User: The target is a bacterial CoA-binding domain-containing protein, or possibly one domain of it, and the binder is a 92-residue minibinder.

Target: MDIAKLLTTYKHIAIVGISEKPDRASHAVARYLIHAGYTIYPVNPTLSSVLGLECWPSLSDIPAEKRERIEIVNIFRKPQDVPPVVDEAIAIGAKTIWMQLGITNEAAAEKARKAGLDVVQNRCISVEHMHLVS

Starting binder: ESNKEKIERILDEYAEKEGNEEAYDQADEILRFLFESIYPSKKKIKKIIKALKKLKGIGIEELLKEIIEKADDDEDEDIKHNAMALLQLINR

Predicted structure:
């Protein structure tokens, strides 16, 4: 599925590695997506809330009725820390793995593809959305 | 001269050559995005992309690449991300 189709088809996005600091890229991306009309599920083990939303320590810690709706798992983690997030995304039934700019892990991407997920690597979801609406 | 000062100078020169209030606004939006992670409004996106493409030929792309190359992965990850995002906007 191409990127434009992913962004028009799916509405529920987990942001793994979101920061509470407003000038951090992960926070700014989440804020952009909220304004674009997406439903955001923040994930960071050090936070209880961010952007006025509950923040969960992991994808698995999100209550079942919420996590079953998650379609895109957007990842702000160092490449070596991507595999556990991909494992959780597969386990909860997500549809897409999205690794942000500067983040790739081909072994994790291959695992996700074999499980039937779409994979985007090394791209900013906000930039792709900006191109969609320009 | 810092990379921030170099980018500010290029953006100021762009806005002066265009000679209108909108060009100064576009320059400010680009600076805010790059250094503060503040996204432009949806109404401005198309024009910001056009401005970035005009800036491509006068050195902004080379400065963005320099920021990315010199960025410390731990301390500069936000500016690195934002510079990469601007290059993605320019070159798509």

What is the site like?

Advisor: It is mostly helical, taking in target residues from Pro22 to Ala36 and from Asn122 to Ser134, along with Phe76, Lys78 and Gln100 to Gly102. Nonpolar side chains mix with polar and charged ones. All structures and binding effects here come from computation, not experiment.

User: What does M84A do in the binder's helix 5?

Advisor: The predicted effect is neutral, so the starting design remains the parent. Met84 lies against target Leu101 and Gly102, while alanine keeps only Leu101. Small gains elsewhere, such as binder Ile45 reaching target Tyr32, may compensate.

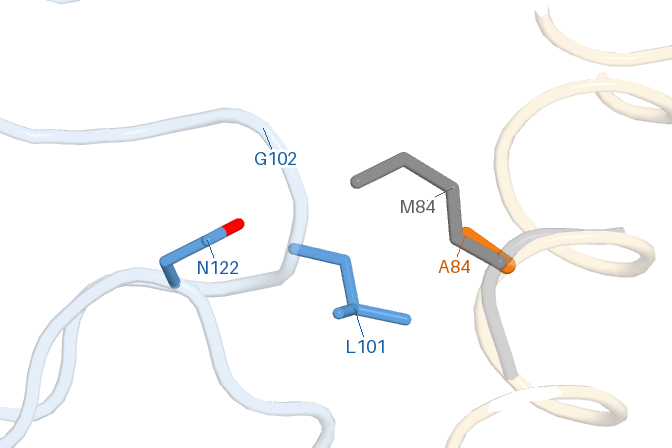
M84A near target Leu101, Gly102 and Asn122, with the old side chain gray, the new one orange and target residues blue. Dashes in these pictures mark polar contacts in a single prediction; the discussion ignores those that don't recur across predictions.

User: And A85L+R92S, in helix 5 and the binder's tail?

Advisor: That is a large predicted loss, with no reliable complex. In the parent, Ala85 grazes target Leu101 and Val127, and Arg92 pairs with target Glu128 while resting on His131. Leucine may crowd the interface and serine cannot make the salt bridge, but either could be responsible.

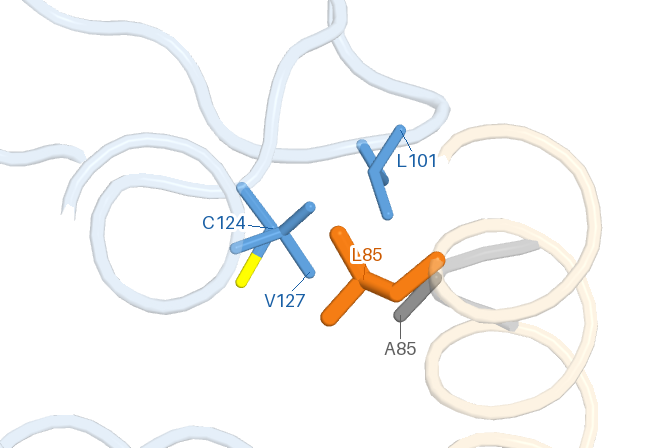
A85L overlaid on the parent's pose, beside target Leu101, Cys124 and Val127.

User: How does S37G+I45A fare, in a loop and helix 3?

Advisor: It ranks worse. Ser37 hydrogen-bonds to the backbone of target Asp23 and, through its own backbone, to Arg31; glycine only brushes Ala28. Ile45 sits against target Met130, which alanine scarcely reaches, and binder Leu89 loses Met130 too. Both mutations thin the interface.

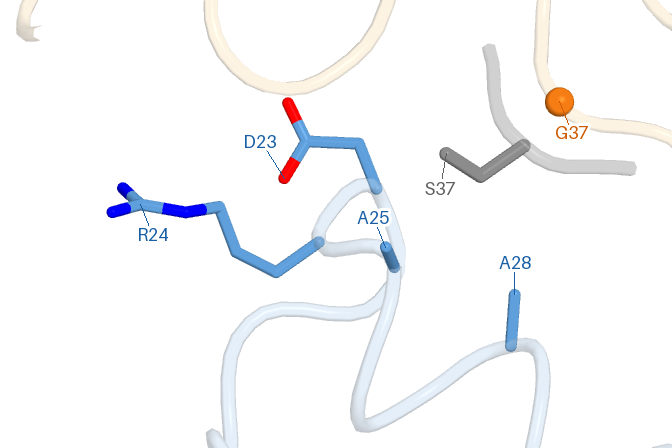
S37G with target Asp23, Arg24, Ala25 and Ala28.

User: What about E77L+N82V, both in helix 5?

Advisor: The pair is computed to be highly unfavorable and has no dependable pose. Glu77 and Asn82 only skim target Arg24 and Ala25, respectively, so lost contacts explain little. Nonpolar side chains may suit this polar edge poorly.

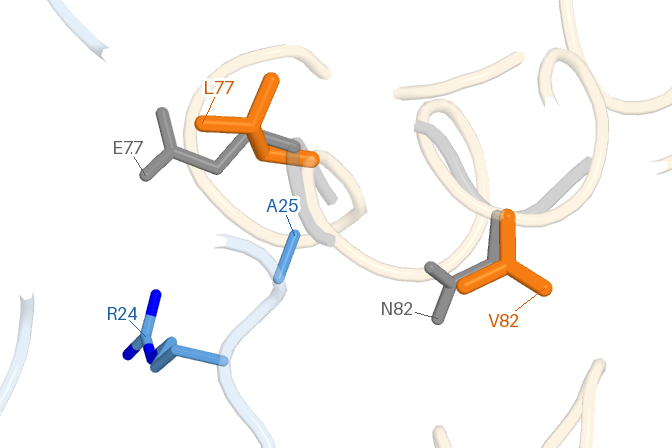
E77L+N82V near target Arg24 and Ala25.

User: What happens with S37P+R92K?

Advisor: The predicted effect is strongly negative, and the binder's placement becomes uncertain. Proline lacks the hydroxyl that Ser37 offers target Asp23, and it constrains the loop. Lysine keeps the charge of Arg92 but has less reach toward target Glu128. Their effects cannot be separated.

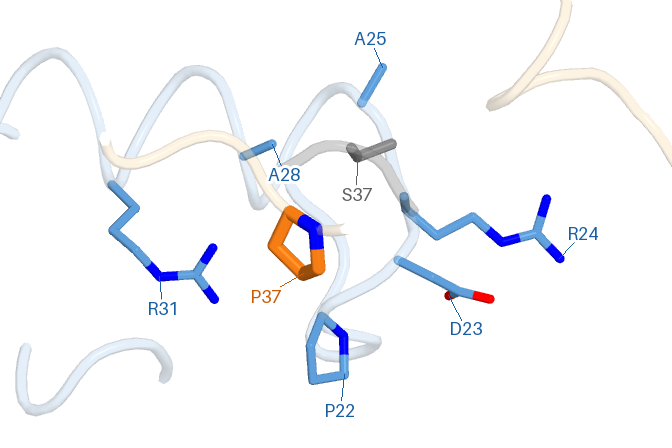
S37P among target Asp23, Arg24, Ala28 and Arg31.

User: How about D74E+E77R, around the start of helix 5?

Advisor: This candidate ranks level with the parent and is not kept. Asp74 has a marginal contact with target Lys78, and glutamate has no lasting one. Arg77 puts a positive charge near target Arg24, apparently with little net cost.

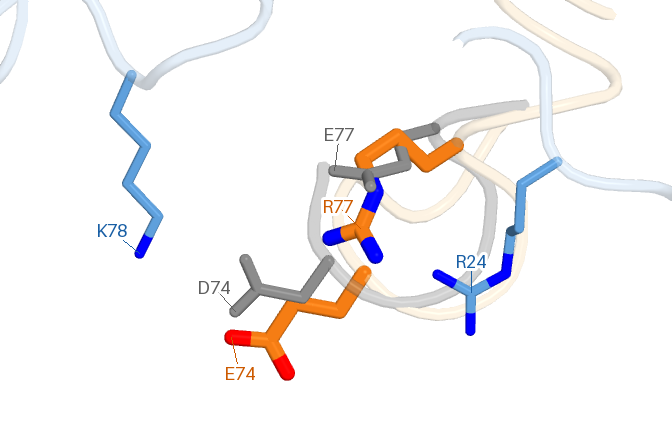
D74E+E77R with target Arg24 and Lys78.

User: What does K42L do in helix 3?

Advisor: It is a predicted gain and becomes the parent. Lys42 has no stable partner, whereas leucine settles against target Tyr32, which binder Ile45 now reaches too. Covering that aromatic ring with nonpolar side chains is the likely benefit.

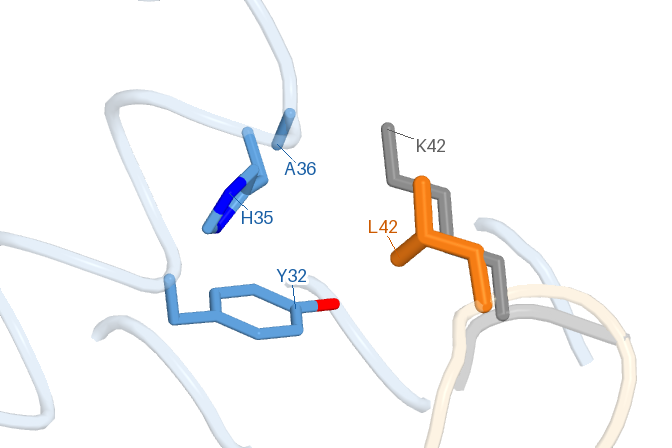
K42L beside target Tyr32, His35 and Ala36.

User: And H81Q in helix 5?

Advisor: It is expected to hurt. The His81 ring fits against target Ala25, Leu101 and Cys124, while glutamine retains only Ala25. Binder Gln88 gains a hydrogen bond to the backbone of target Cys124, which seemingly cannot replace the ring's packing.

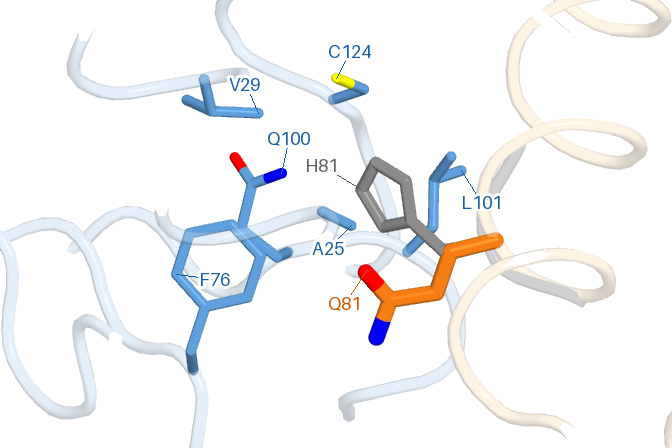
H81Q among target Ala25, Phe76, Leu101 and Cys124.

User: How does S37T+D74R, in separate loops, compare?

Advisor: It ranks far worse, without a trustworthy pose. Threonine keeps a hydroxyl but adds a branch where Ser37 meets the backbone of target Asp23. In this parent Asp74 forms a salt bridge with target Lys78, which arginine would repel. Either could contribute.

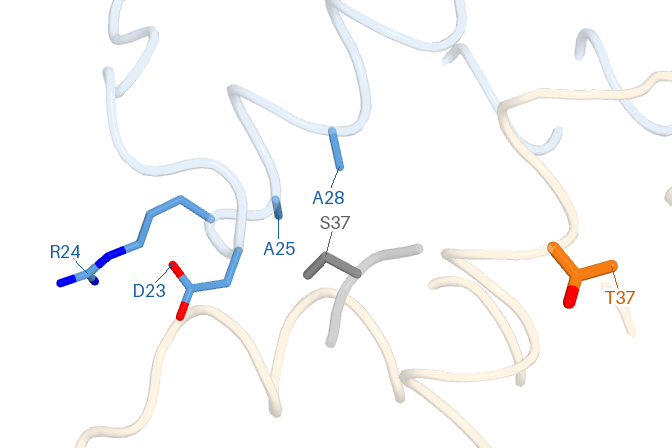
S37T overlaid on the parent's pose, near target Asp23, Arg24, Ala25 and Ala28.

User: What about F35L+N82D, in helices 2 and 5?

Advisor: The predicted loss is large, and no convincing complex emerges. Phe35 has no consistent target contact, and Asn82 only grazes target Ala25. The contacts leave this unexplained, though the binder's own fold could be affected.

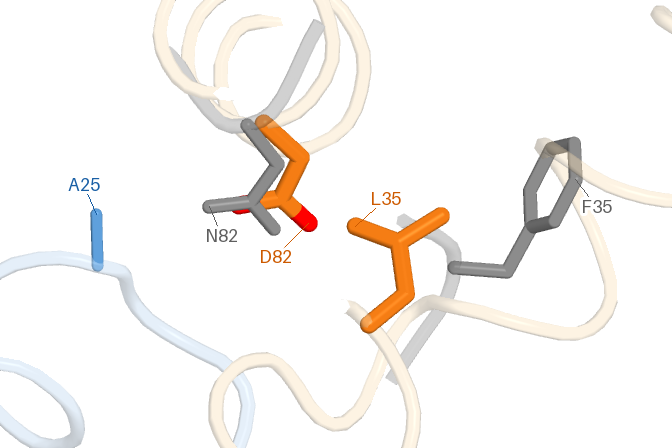
F35L+N82D, with target Ala25 drawn.

User: What comes of M84I+Q88W in helix 5?

Advisor: It is computed to be unfavorable. Isoleucine keeps Met84's contact with target Leu101. Tryptophan keeps Gln88's with target Val127, adds Arg123 and hydrogen-bonds to Glu128. Binder Leu89 loses target His131, perhaps displaced by the bulk, but the contacts give no clear cause.

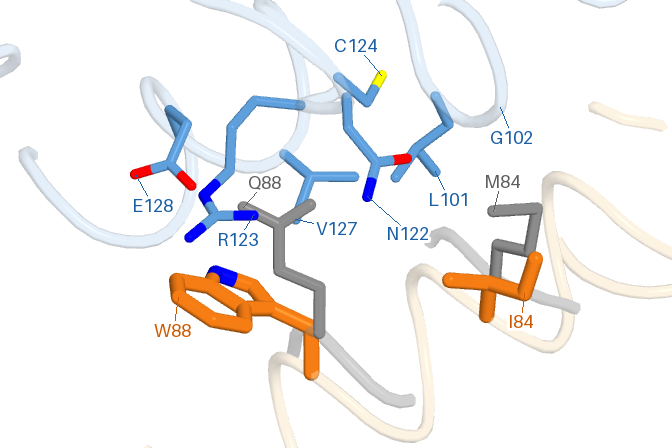
M84I+Q88W with target Leu101, Arg123, Val127 and Glu128.

User: And Y39L+I45V, in a loop and helix 3?

Advisor: The predicted effect is positive, making this the parent. Leu39 keeps tyrosine's contacts with target Ala28, Tyr32 and Met130 but gives up Val29 and the hydrogen bond to Ser126. Val45 keeps target Met130 and leaves Tyr32. The smaller side chains may let neighbors settle closer: binder Phe33 reaches target Met130, Leu42 reaches Ala36, and Gln88 bonds to the Cys124 backbone.

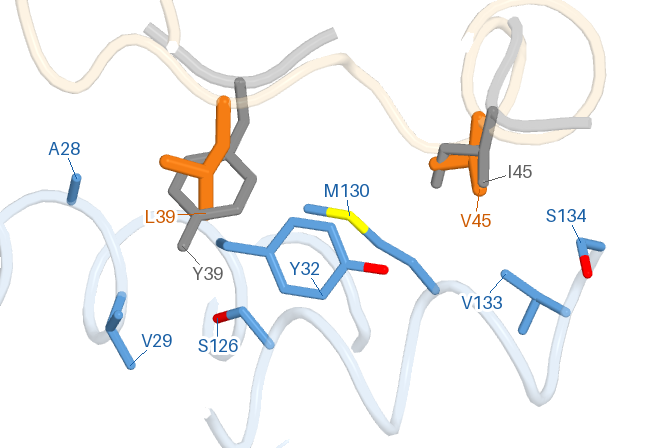
Y39L+I45V near target Ala28, Tyr32, Ser126 and Met130.

User: What does I7L+I38E do, in helix 1 and a loop?

Advisor: It is expected to help, and both mutations carry forward. Neither position holds a steady target contact before or after, so the cause is unclear. Elsewhere, binder Glu77 gains a salt bridge with target Arg24, while Phe33 loses target Met130.

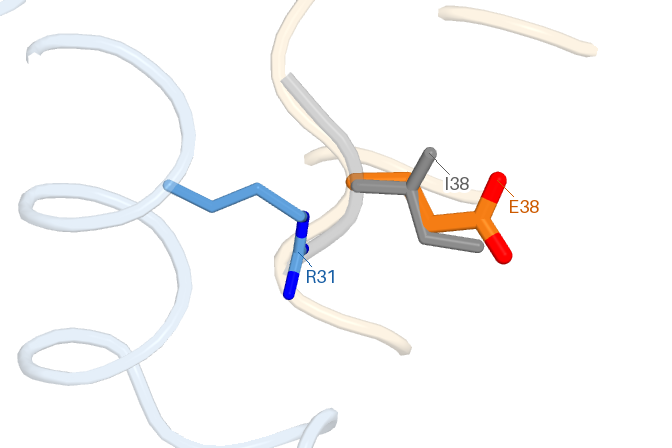
I38E with target Arg31.

User: How about L39N+L89K, the latter in helix 5?

Advisor: It ranks much worse and yields no credible pose. In this parent Leu39 covers target Ala28, Val29, Tyr32 and Met130, and Leu89 covers Val127 and Met130. Making both polar probably strips nonpolar packing from around Met130.

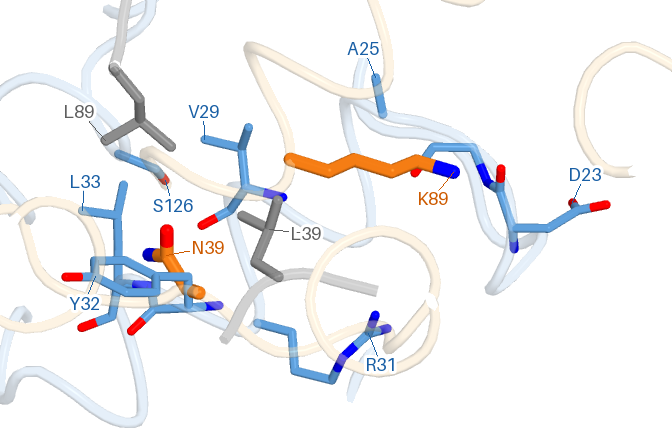
L39N+L89K overlaid on the parent's pose, with target Val29, Arg31, Tyr32 and Ser126.

User: What about H81Y?

Advisor: No real change is predicted, and the parent stays. Tyrosine preserves histidine's contacts with target Ala25, Leu101 and Cys124, adds Phe76 and hydrogen-bonds to Gln100. However, binder Glu77 loses its salt bridge to target Arg24, and Asp78 its bond to the Ala25 backbone. The gains and losses may cancel.

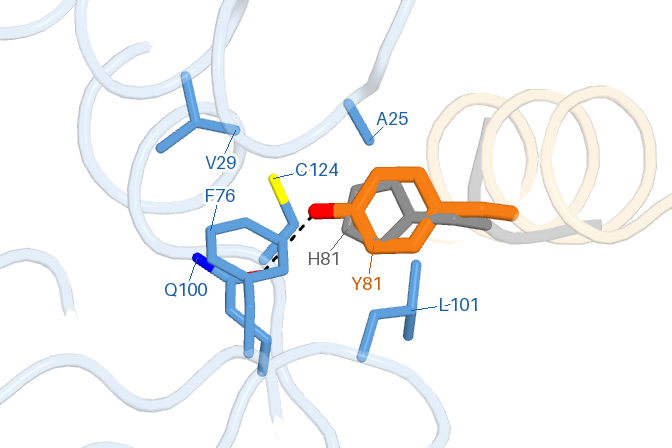
H81Y among target Ala25, Phe76, Gln100, Leu101 and Cys124.

User: How does F33W+L89K fare, the former in helix 2?

Advisor: The predicted effect is sharply negative. Trp33 presses on target Met130, which phenylalanine only brushes. Lys89 abandons target Val127 and Met130 for a hydrogen bond and packing with His131. Binder Gln88 also loses target Val127 and Cys124, and Glu77 loses Arg24. Both candidates containing L89K rank far worse, casting suspicion on it, though it never appears alone.

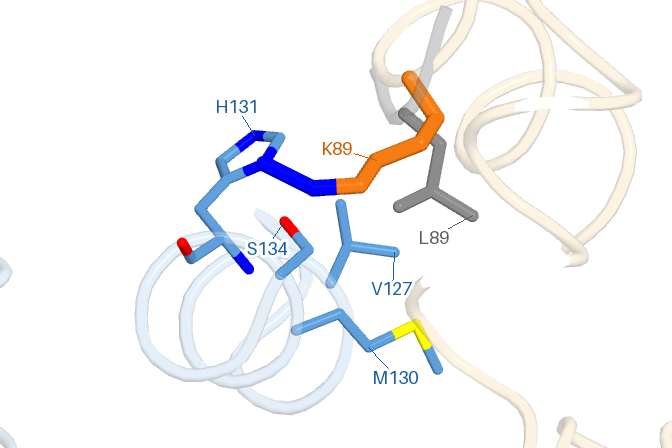
L89K beside target Val127, Met130, His131 and Ser134.

User: And L39R+I49K, the latter in helix 3?

Advisor: This is computed to be favorable and becomes the parent. Arg39 gives up target Ala28 and Val29, but still lies along Tyr32 and Met130 and hydrogen-bonds to Ser126. Ile49 merely skims target Met130, His131 and Ser134, whereas lysine hydrogen-bonds to His131 and Ser134. These polar links may outweigh lost packing, including that of binder His81 on target Leu101, but neither mutation can take sole credit.

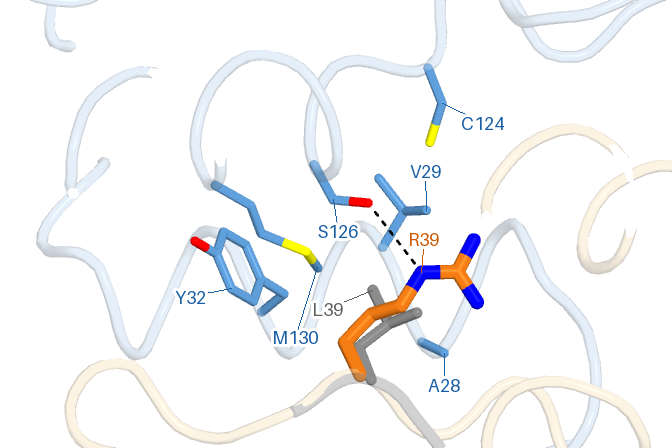
L39R with target Ala28, Val29, Tyr32, Ser126 and Met130.

User: What happens with L42M+R92Y?

Advisor: It is expected to hurt badly, leaving no reliable pose. Methionine is more flexible than Leu42, which rests on target Tyr32 and Ala36. Tyrosine removes Arg92's positive charge near target Arg123, but also its salt bridge with Glu128. Every candidate replacing Arg92 ranks far worse, although each carries another mutation.

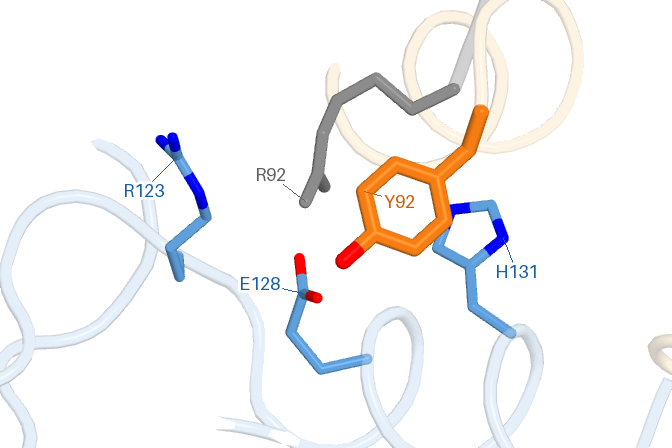
R92Y overlaid on the parent's pose, near target Arg123, Glu128 and His131.

User: Which design is best overall?

Advisor: The one carrying I7L+I38E+Y39R+K42L+I45V+I49K relative to the start. It ranks far better than the starting design, and its interface is predicted with confidence.

Final binder: ESNKEKLERILDEYAEKEGNEEAYDQADEILRFLFESERPSLKKVKKIKKALKKLKGIGIEELLKEIIEKADDDEDEDIKHNAMALLQLINR

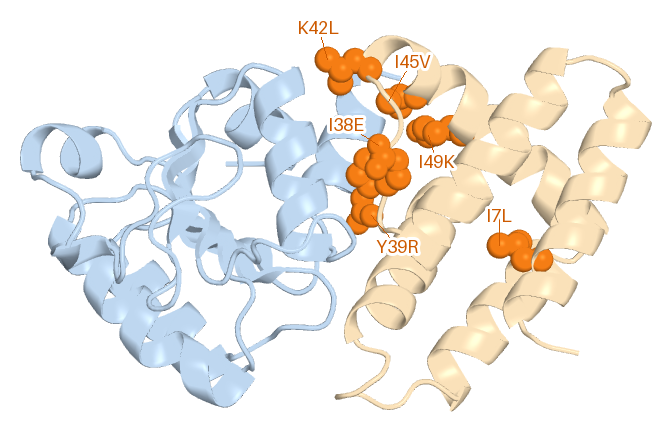
The whole final complex, with the target pale blue, the binder pale orange and side chains that differ from the start as orange spheres.

User: So what does this target want from a binder?

Advisor: The predictions favor nonpolar cover over target Tyr32, Val127 and Met130, supplied by binder Pro40, Leu42, Val45 and Leu89. Binder position 39 suits a side chain that can lie along target Tyr32 and Met130, such as leucine or arginine, with arginine also reaching Ser126. Position 81 suits a ring, histidine or tyrosine, against target Ala25 and Cys124, while position 84 tolerates alanine.

Around that core, they favor matched polar partners. In the final model, binder Ser37 bonds to the backbone of target Asp23 and Ala25, and Lys49 to target His131 and Ser134. Binder Glu38 pairs with target Arg31, Asp74 with Lys78, Glu77 and Asp78 with Arg24, and Arg92 with Glu128.

They disfavor glutamine at binder position 81. On the weaker evidence of paired mutations, they also argue against replacing Ser37, Asn82 or Arg92, putting lysine at 89, or adding bulk at 85 or 88.